Student: This site poses a mixed chemical problem. Greasy and aromatic side chains sit beside several acids, and a polar loop runs along one edge. How can one small binding surface satisfy all three? The target is a lysozyme from Drosophilinae, and the binder is a nanobody. Here are the starting sequences.

Target: MFRLLVNLASLWLLLNCISSYEVANKPVTEDCLDCLCETMSGCNSSAICVNGACGIFRITWGYWVQAGQLTLSKDTALSDDAFTNCVNDPYCAANTVQNYMYKHGQDCNNDEVIDCLDFGALHKLGNLKCRDELPYIFQKVFQRCLKAKQRQAEETVTKLIEETST
Starting nanobody: EVQLQESGGGLVQAGGSLRLSCAASGRTSSTFIMGWFRQAPGKEREFVAEIRIKGGTTYYADSVKGRFTISRDNAKNTVYLQMNSLKPEDTAVYYCAASRSVFGPFDYWGQGTQVTVSS

Tutor: One caution first: the structures and the direction of every binding change here are computed, and no measurement has confirmed them. Residue numbers simply count along each chain as shown, not by an antibody scheme.

In the starting model, the second binding loop (CDR2) covers the target's polar loop and Tyr91. There the binder's Lys54 bonds to the backbone of the target's Gly42, and its Tyr59 bonds to the target's Asp89. The third loop (CDR3) reaches the greasy patch: the binder's Phe103 packs on the target's Leu33, Phe57, Pro90, Tyr91 and Ala94.

Student: Take a mutant with two swaps in CDR3, Arg100→Thr and Val102→Asp. How does it fare?

Tutor: It is predicted to destabilize the complex strongly, so the start remains the running best. Val102 packs on the target's Asp34, Cys37 and Cys43, while its backbone hydrogen-bonds to Asp34. Arg100 packs on the target's Gln152. The mutant has no trustworthy modelled pose, so there are no new contacts to compare. A likely factor is that Asp102 would bring negative charge close to the target's acidic Asp34, though Arg100→Thr changed too.

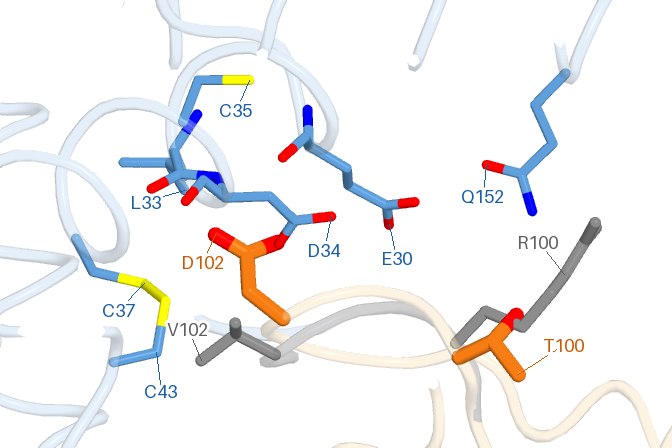
Close-up of Val102→Asp and Arg100→Thr laid onto the earlier design's pose, with the old side chains gray, the new ones orange and target residues including Asp34, Cys37, Cys43 and Gln152 blue. Each close-up shows one of several predicted models, with close polar atoms joined by dashes; the discussion ignores those that don't recur across predictions.

Student: What about three swaps together: Arg52→Trp and Lys54→Arg in CDR2, and Phe103→Met in CDR3?

Tutor: This mutant is predicted to stabilize the complex, and all three swaps carry forward. Arg52 packed on the target's Ser45, Pro90 and Tyr91 and hydrogen-bonded to Tyr91. Trp52 gives up that bond but adds packing on Ile56. Arg54 keeps the bonds to Gly42 and Ser45 and gains a salt bridge with the target's Glu38. Met103, meanwhile, loses Phe57 and Pro90. The wider aromatic surface and the new charge pair probably outweigh that loss, but the trio was only tested together.

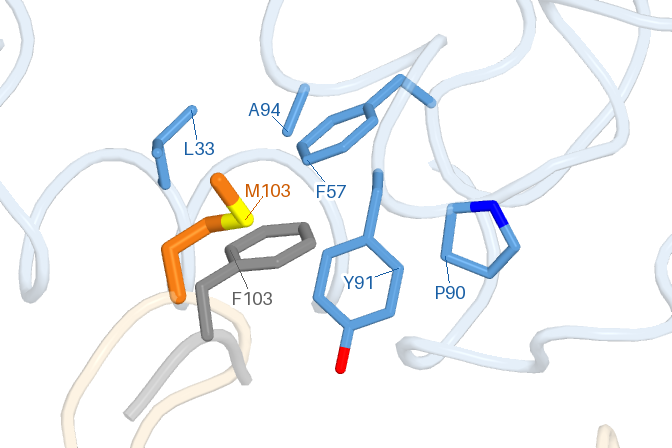
Close-up of Phe103→Met, with the target's Leu33, Phe57, Pro90, Tyr91 and Ala94 drawn.

Student: On that running best, try Phe32→Trp in the first binding loop (CDR1) with Glu50→Met in CDR2.

Tutor: The pair is predicted to destabilize the complex, so neither swap is kept. Phe32 packed on the target's Asp34 and Cys43; Trp32 keeps only Cys43. Glu50 hydrogen-bonded to the target's Tyr91, whereas Met50 can only pack on it. Trp52 also loses its packing on Tyr91. Losing a polar partner for the tyrosine may matter, but the two swaps can't be separated.

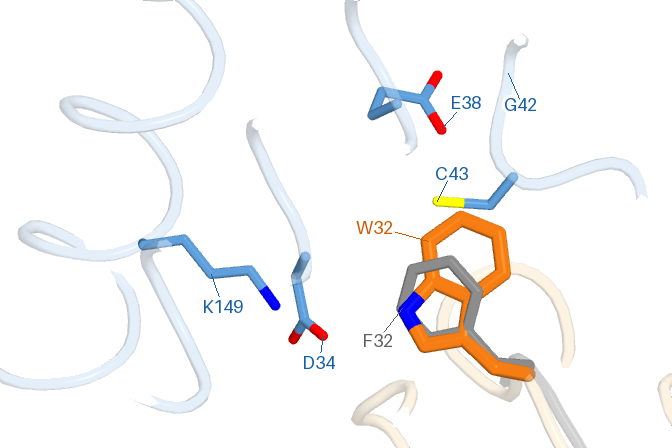
Close-up of Phe32→Trp, with the target's Asp34, Glu38, Gly42, Cys43 and Lys149 drawn.

Student: Now two neighbors in CDR3: Val102→Tyr, and Met103→Phe, which restores the starting residue there.

Tutor: That mutant is predicted to stabilize the complex and becomes the running best. Tyr102 keeps the backbone bond to the target's Asp34, extends its packing to Glu38 and Cys43, and hydrogen-bonds to Glu38. Phe103 packs more widely than Met103 did, adding Glu30, Asp34, Ile56 and Phe57. Larger aromatic side chains plausibly cover more of this patch, although the pair shares the credit.

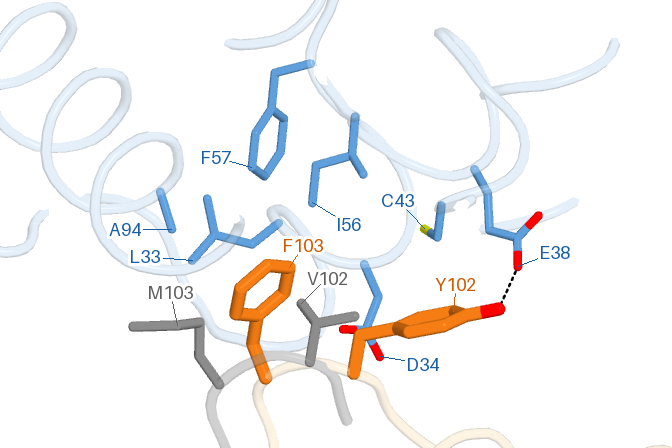
Close-up of Met103→Phe and Val102→Tyr, with the target's Leu33, Asp34, Glu38, Cys43, Ile56, Phe57 and Ala94 drawn.

Student: Suppose Tyr59→His in CDR2 joins Phe103→Pro and Gly104→Asp in CDR3.

Tutor: The complex is predicted to be strongly destabilized, and the running best stands. Tyr59 hydrogen-bonds to the target's Asp89 and packs on it and Tyr91; Phe103 fills the greasy patch; Gly104 only grazes Glu30. The model finds no reliable pose for the mutant. Proline is much smaller than phenylalanine and not aromatic, which probably costs packing, but three changes are tangled here.

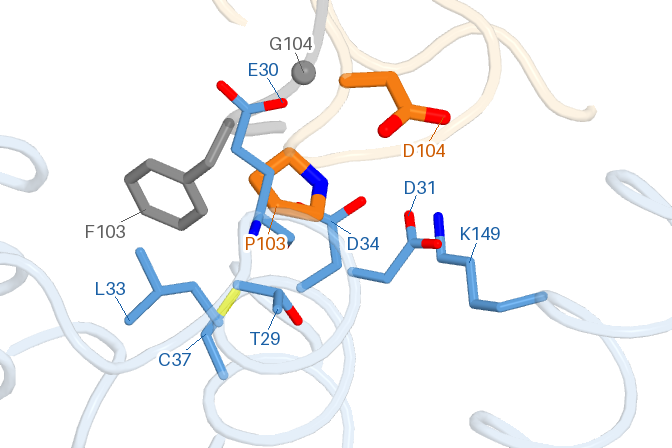
Close-up of Phe103→Pro and Gly104→Asp laid onto the earlier design's pose, with target residues including Glu30, Leu33, Asp34 and Cys37 drawn.

Student: And Glu50→Tyr with Gly55→Pro, both in CDR2?

Tutor: Strong destabilization of the complex is predicted, so both swaps are dropped. This time there is a pose to read. Tyr50 loses Glu50's hydrogen bond to the target's Tyr91 and makes only slight contact with it. Position 55 lightly touches Asn44, Ser45 and Ser46 before and after, yet neighboring Arg54 loses its bonds to Gly42 and Ser45. Proline's stiff backbone may disturb that stretch, though Glu50→Tyr could contribute.

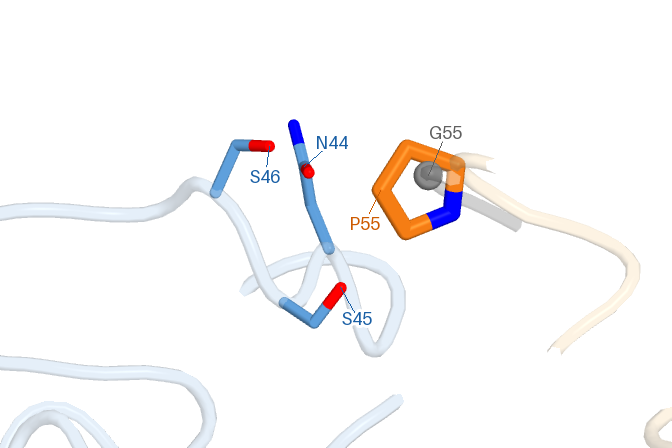
Close-up of Gly55→Pro, with the old binder laid onto the new pose and the target's Asn44, Ser45 and Ser46 drawn.

Student: Next, Glu50→Pro and Arg54→Asn in CDR2, plus Phe103→Glu in CDR3.

Tutor: This mutant, too, is predicted to destabilize the complex strongly, and nothing carries over. It touches three working positions: Glu50 at the target's Tyr91, Arg54 at Gly42 and Ser45, and Phe103 across the greasy patch. No dependable pose emerges. Glu103 would put a charge among greasy residues and near the target's Glu30 and Asp34, a probable penalty, but not one isolated here.

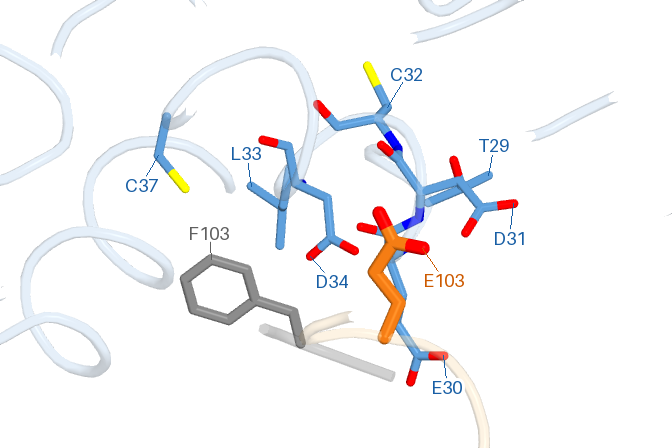
Close-up of Phe103→Glu laid onto the earlier design's pose, with target residues including Glu30, Leu33, Asp34 and Cys37 drawn.

Student: What of Arg100→Gly and Pro105→Ile, toward the two ends of CDR3?

Tutor: It is predicted to destabilize the complex strongly, leaving the running best unchanged. Arg100 makes only light contact with the target's Lys149 and Gln152, and Pro105 with Glu30. With no credible pose for the mutant, such slight contacts don't explain so large an effect.

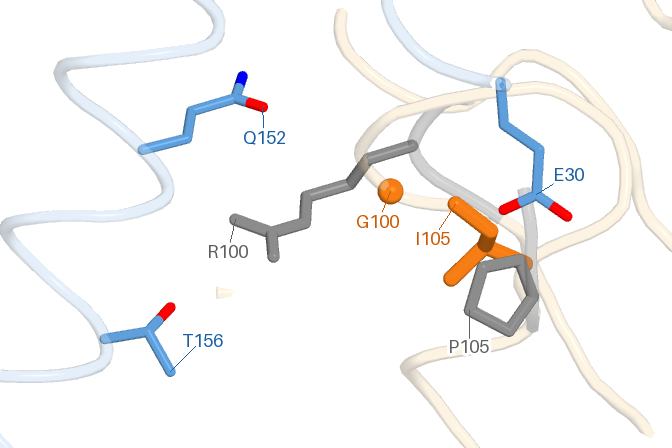
Close-up of Pro105→Ile and Arg100→Gly laid onto the earlier design's pose, with the target's Glu30, Gln152 and Thr156 drawn.

Student: Then a gentler-looking pair: Ile33→Phe in CDR1 and Tyr59→Phe in CDR2.

Tutor: Even so, the complex is predicted to be strongly destabilized, and the pair is set aside. Ile33 only brushes the target's Tyr91. Tyr59 bonds to Asp89, and Phe59 keeps the ring but has no hydroxyl to make that bond. This is a reasonable suspect, yet the mutant lacks a confident modelled pose and Ile33→Phe came along.

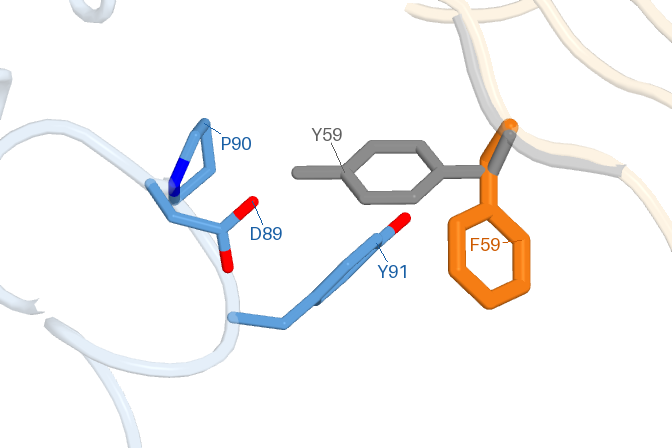
Close-up of Tyr59→Phe laid onto the earlier design's pose, with the target's Asp89, Pro90 and Tyr91 drawn.

Student: How about Gly55→Thr in CDR2 with Phe103→Arg in CDR3?

Tutor: The prediction is strong destabilization of the complex, so the running best keeps Gly55 and Phe103. Gly55 sits lightly against the target's Asn44, Ser45 and Ser46. Arg103 would have acids nearby, Glu30 and Asp34, but would also place its charge against Leu33, Phe57 and Ala94. That mismatch may dominate; no trusted pose exists to check it, and Gly55→Thr is a second possible cause.

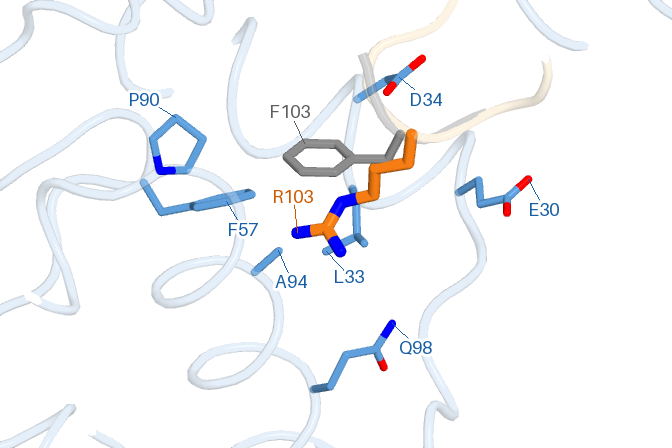
Close-up of Phe103→Arg laid onto the earlier design's pose, with target residues including Glu30, Leu33, Asp34, Phe57 and Ala94 drawn.

Student: Consider Phe32→Lys in CDR1 with Tyr102→Phe in CDR3.

Tutor: The pair is predicted to stabilize the complex, and both swaps join the running best. The contacts don't readily show why. Phe102 keeps the backbone bond to the target's Asp34 and packs on Asp34 and Cys43, but loses Tyr102's hydrogen bond to Glu38 and its packing on Cys37 and Glu38. Position 32 touches Glu38 lightly both before and after. Lysine's positive charge near that acid may help, but this is only an inference.

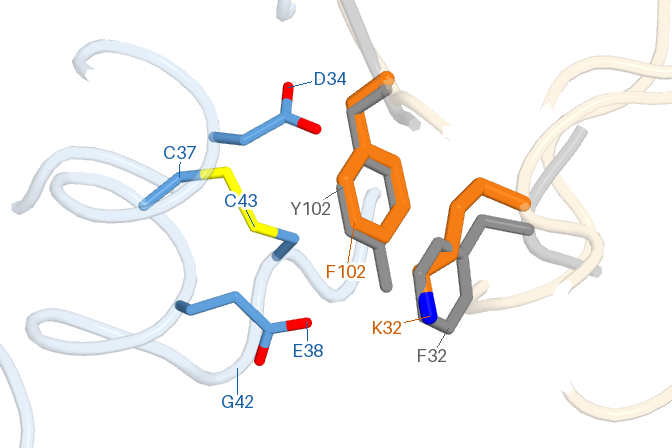
Close-up of Tyr102→Phe and Phe32→Lys, with the target's Asp34, Cys37, Glu38, Gly42 and Cys43 drawn.

Student: Now Gly56→Tyr and Tyr59→Ile in CDR2, with Gly104→Asn in CDR3.

Tutor: That combination is predicted to destabilize the complex strongly, and none of it is kept. Gly56 and Gly104 make only faint contact, with the target's Ser45 and Glu30 respectively. Tyr59 does more, bonding to Asp89 and packing on Tyr91. Isoleucine can neither form that side-chain bond nor offer a ring, a likely cost, though the model gives no secure pose and the bulkier residues at both glycines may also hurt.

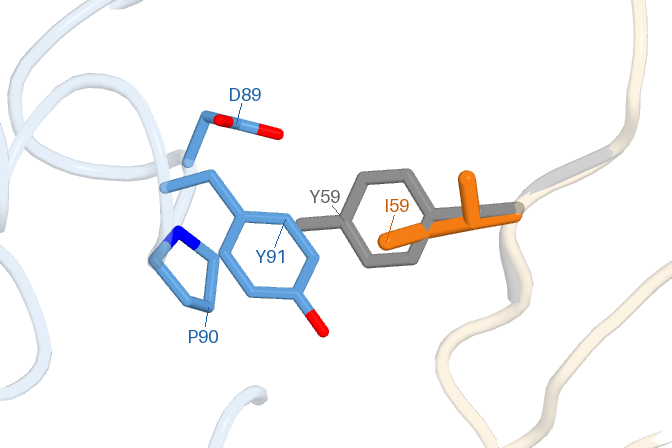
Close-up of Tyr59→Ile laid onto the earlier design's pose, with the target's Asp89, Pro90 and Tyr91 drawn.

Student: And Arg54→Tyr in CDR2 with Gly104→Ile in CDR3?

Tutor: Strong destabilization of the complex is again the prediction, so Arg54 and Gly104 stay. In the running best, Arg54 forms a salt bridge with the target's Glu38, its side chain bonds to Gly42's backbone, and its own backbone bonds to Ser45. Tyrosine has no positive charge to pair with Glu38. That probably counts against it, but the pose is unreliable and Gly104→Ile is not separated out.

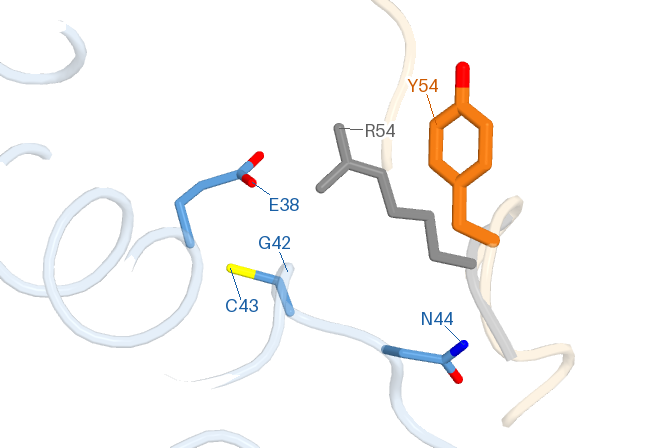
Close-up of Arg54→Tyr laid onto the earlier design's pose, with the target's Glu38, Gly42, Cys43 and Asn44 drawn.

Student: Try Tyr59→Lys with Gly104→Leu.

Tutor: This one is predicted to destabilize the complex strongly, and the running best is unchanged. Here the pose is readable. Lys59 still packs on the target's Tyr91 but loses every listed contact with Asp89, despite its opposite charge. Leu104 gains packing on Glu30, a greasy side chain against an acid. Salt bridges from the binder's Glu1 to Lys159 and from Arg54 to Glu38 also vanish. Which swap drives this is unclear.

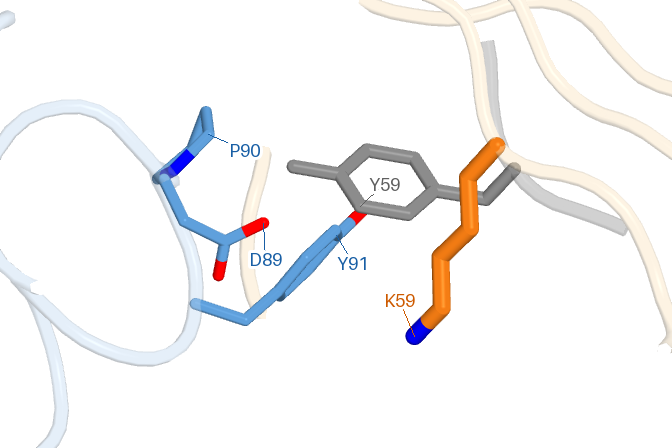
Close-up of Tyr59→Lys, with the target's Asp89, Pro90 and Tyr91 drawn.

Student: What if CDR3 takes Phe102→Val and Phe103→Met, both residues seen in an earlier running best?

Tutor: The complex is predicted to be strongly destabilized, so both phenylalanines remain. Val102 keeps its backbone bond to the target's Asp34 but packs only on Cys43. Met103 gains Pro90 yet loses Ile56 and its backbone bond to Asp34. Lys32 picks up salt bridges with Asp34 and Glu38, which evidently don't compensate in the prediction. Less aromatic surface is the simplest reading.

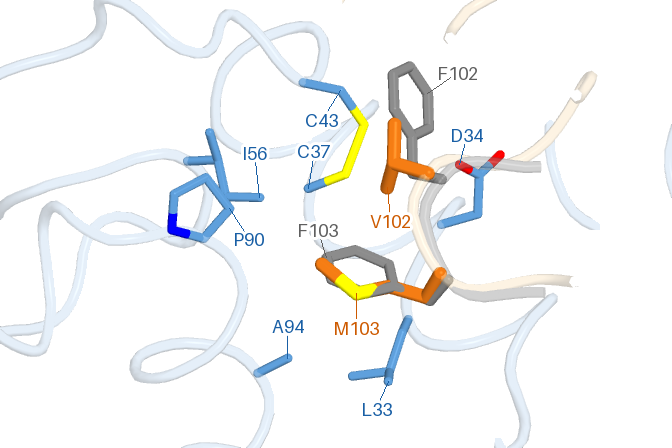
Close-up of Phe103→Met and Phe102→Val, with the target's Leu33, Asp34, Cys37, Cys43, Ile56, Pro90 and Ala94 drawn.

Student: And Gly55→Ile with Thr57→Tyr, both in CDR2?

Tutor: It is predicted to destabilize the complex strongly, and neither swap is adopted. Thr57 bonds to the target's Ser45 through both its side chain and its backbone. Tyr57 turns instead to Asp89, Pro90 and Tyr91, while Ile55 packs on Asn44. Trp52 loses Ser45, and Arg54 loses its salt bridge with Glu38. New packing seems a poor trade for the polar bonds, though the swaps share the blame.

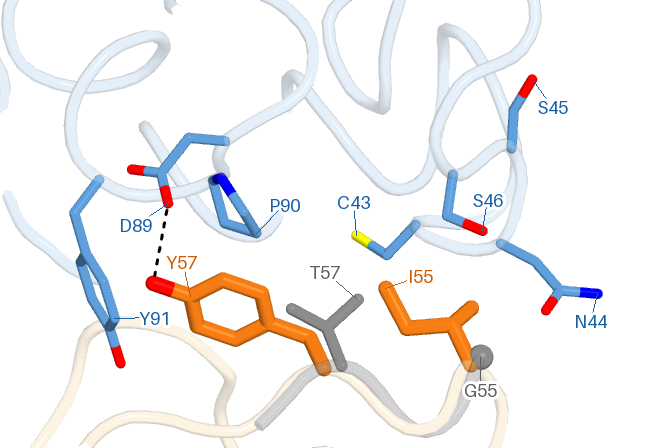
Close-up of Thr57→Tyr and Gly55→Ile, with target residues including Asn44, Ser45, Asp89, Pro90 and Tyr91 drawn.

Student: So which design ends up best overall?

Tutor: The mutant that brought in Lys32 and Phe102. Against the start it carries Phe32→Lys, Arg52→Trp, Lys54→Arg and Val102→Phe, and it is predicted to stabilize the complex by a large margin.

Final nanobody: EVQLQESGGGLVQAGGSLRLSCAASGRTSSTKIMGWFRQAPGKEREFVAEIWIRGGTTYYADSVKGRFTISRDNAKNTVYLQMNSLKPEDTAVYYCAASRSFFGPFDYWGQGTQVTVSS

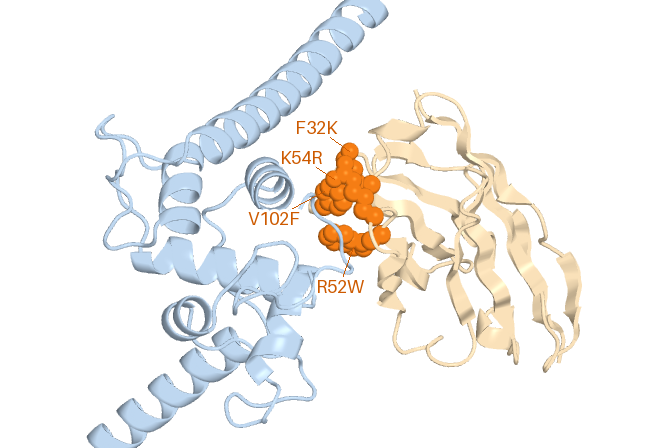
The whole final complex, with the target pale blue, the binder pale orange and the side chains that differ from the start shown as orange spheres.

Student: What, then, does this target want from a binder?

Tutor: The predictions favor aromatic residues at binder positions 102 and 103, over the target's Leu33, Ile56, Phe57 and Ala94 and beside Asp34. At 103, proline, glutamate and arginine all appear in strongly destabilized mutants. Methionine appears in one better and one much worse combination, so phenylalanine is the safer choice. At 102, aspartate looks unfavorable, and valine fares worse than the aromatics, always with other swaps present.

Along the polar loop, they favor arginine at 54, for Glu38 and Gly42, and threonine at 57, for Ser45. Trp52 suits the surface around Ile56, Pro90 and Tyr91, and Glu50 gives Tyr91 a polar partner. Tyr59 deserves protection: histidine, phenylalanine, isoleucine and lysine all appear in much worse mutants, consistent with a need for both ring and hydroxyl at Asp89 and Tyr91. Lys32 may help near Glu38, but that evidence is shared with position 102.

Finally, the predictions favor leaving glycines 55 and 104 alone, since every mutant that replaces either fares much worse. Companion swaps always muddy that lesson, so single changes would be the cleanest next test.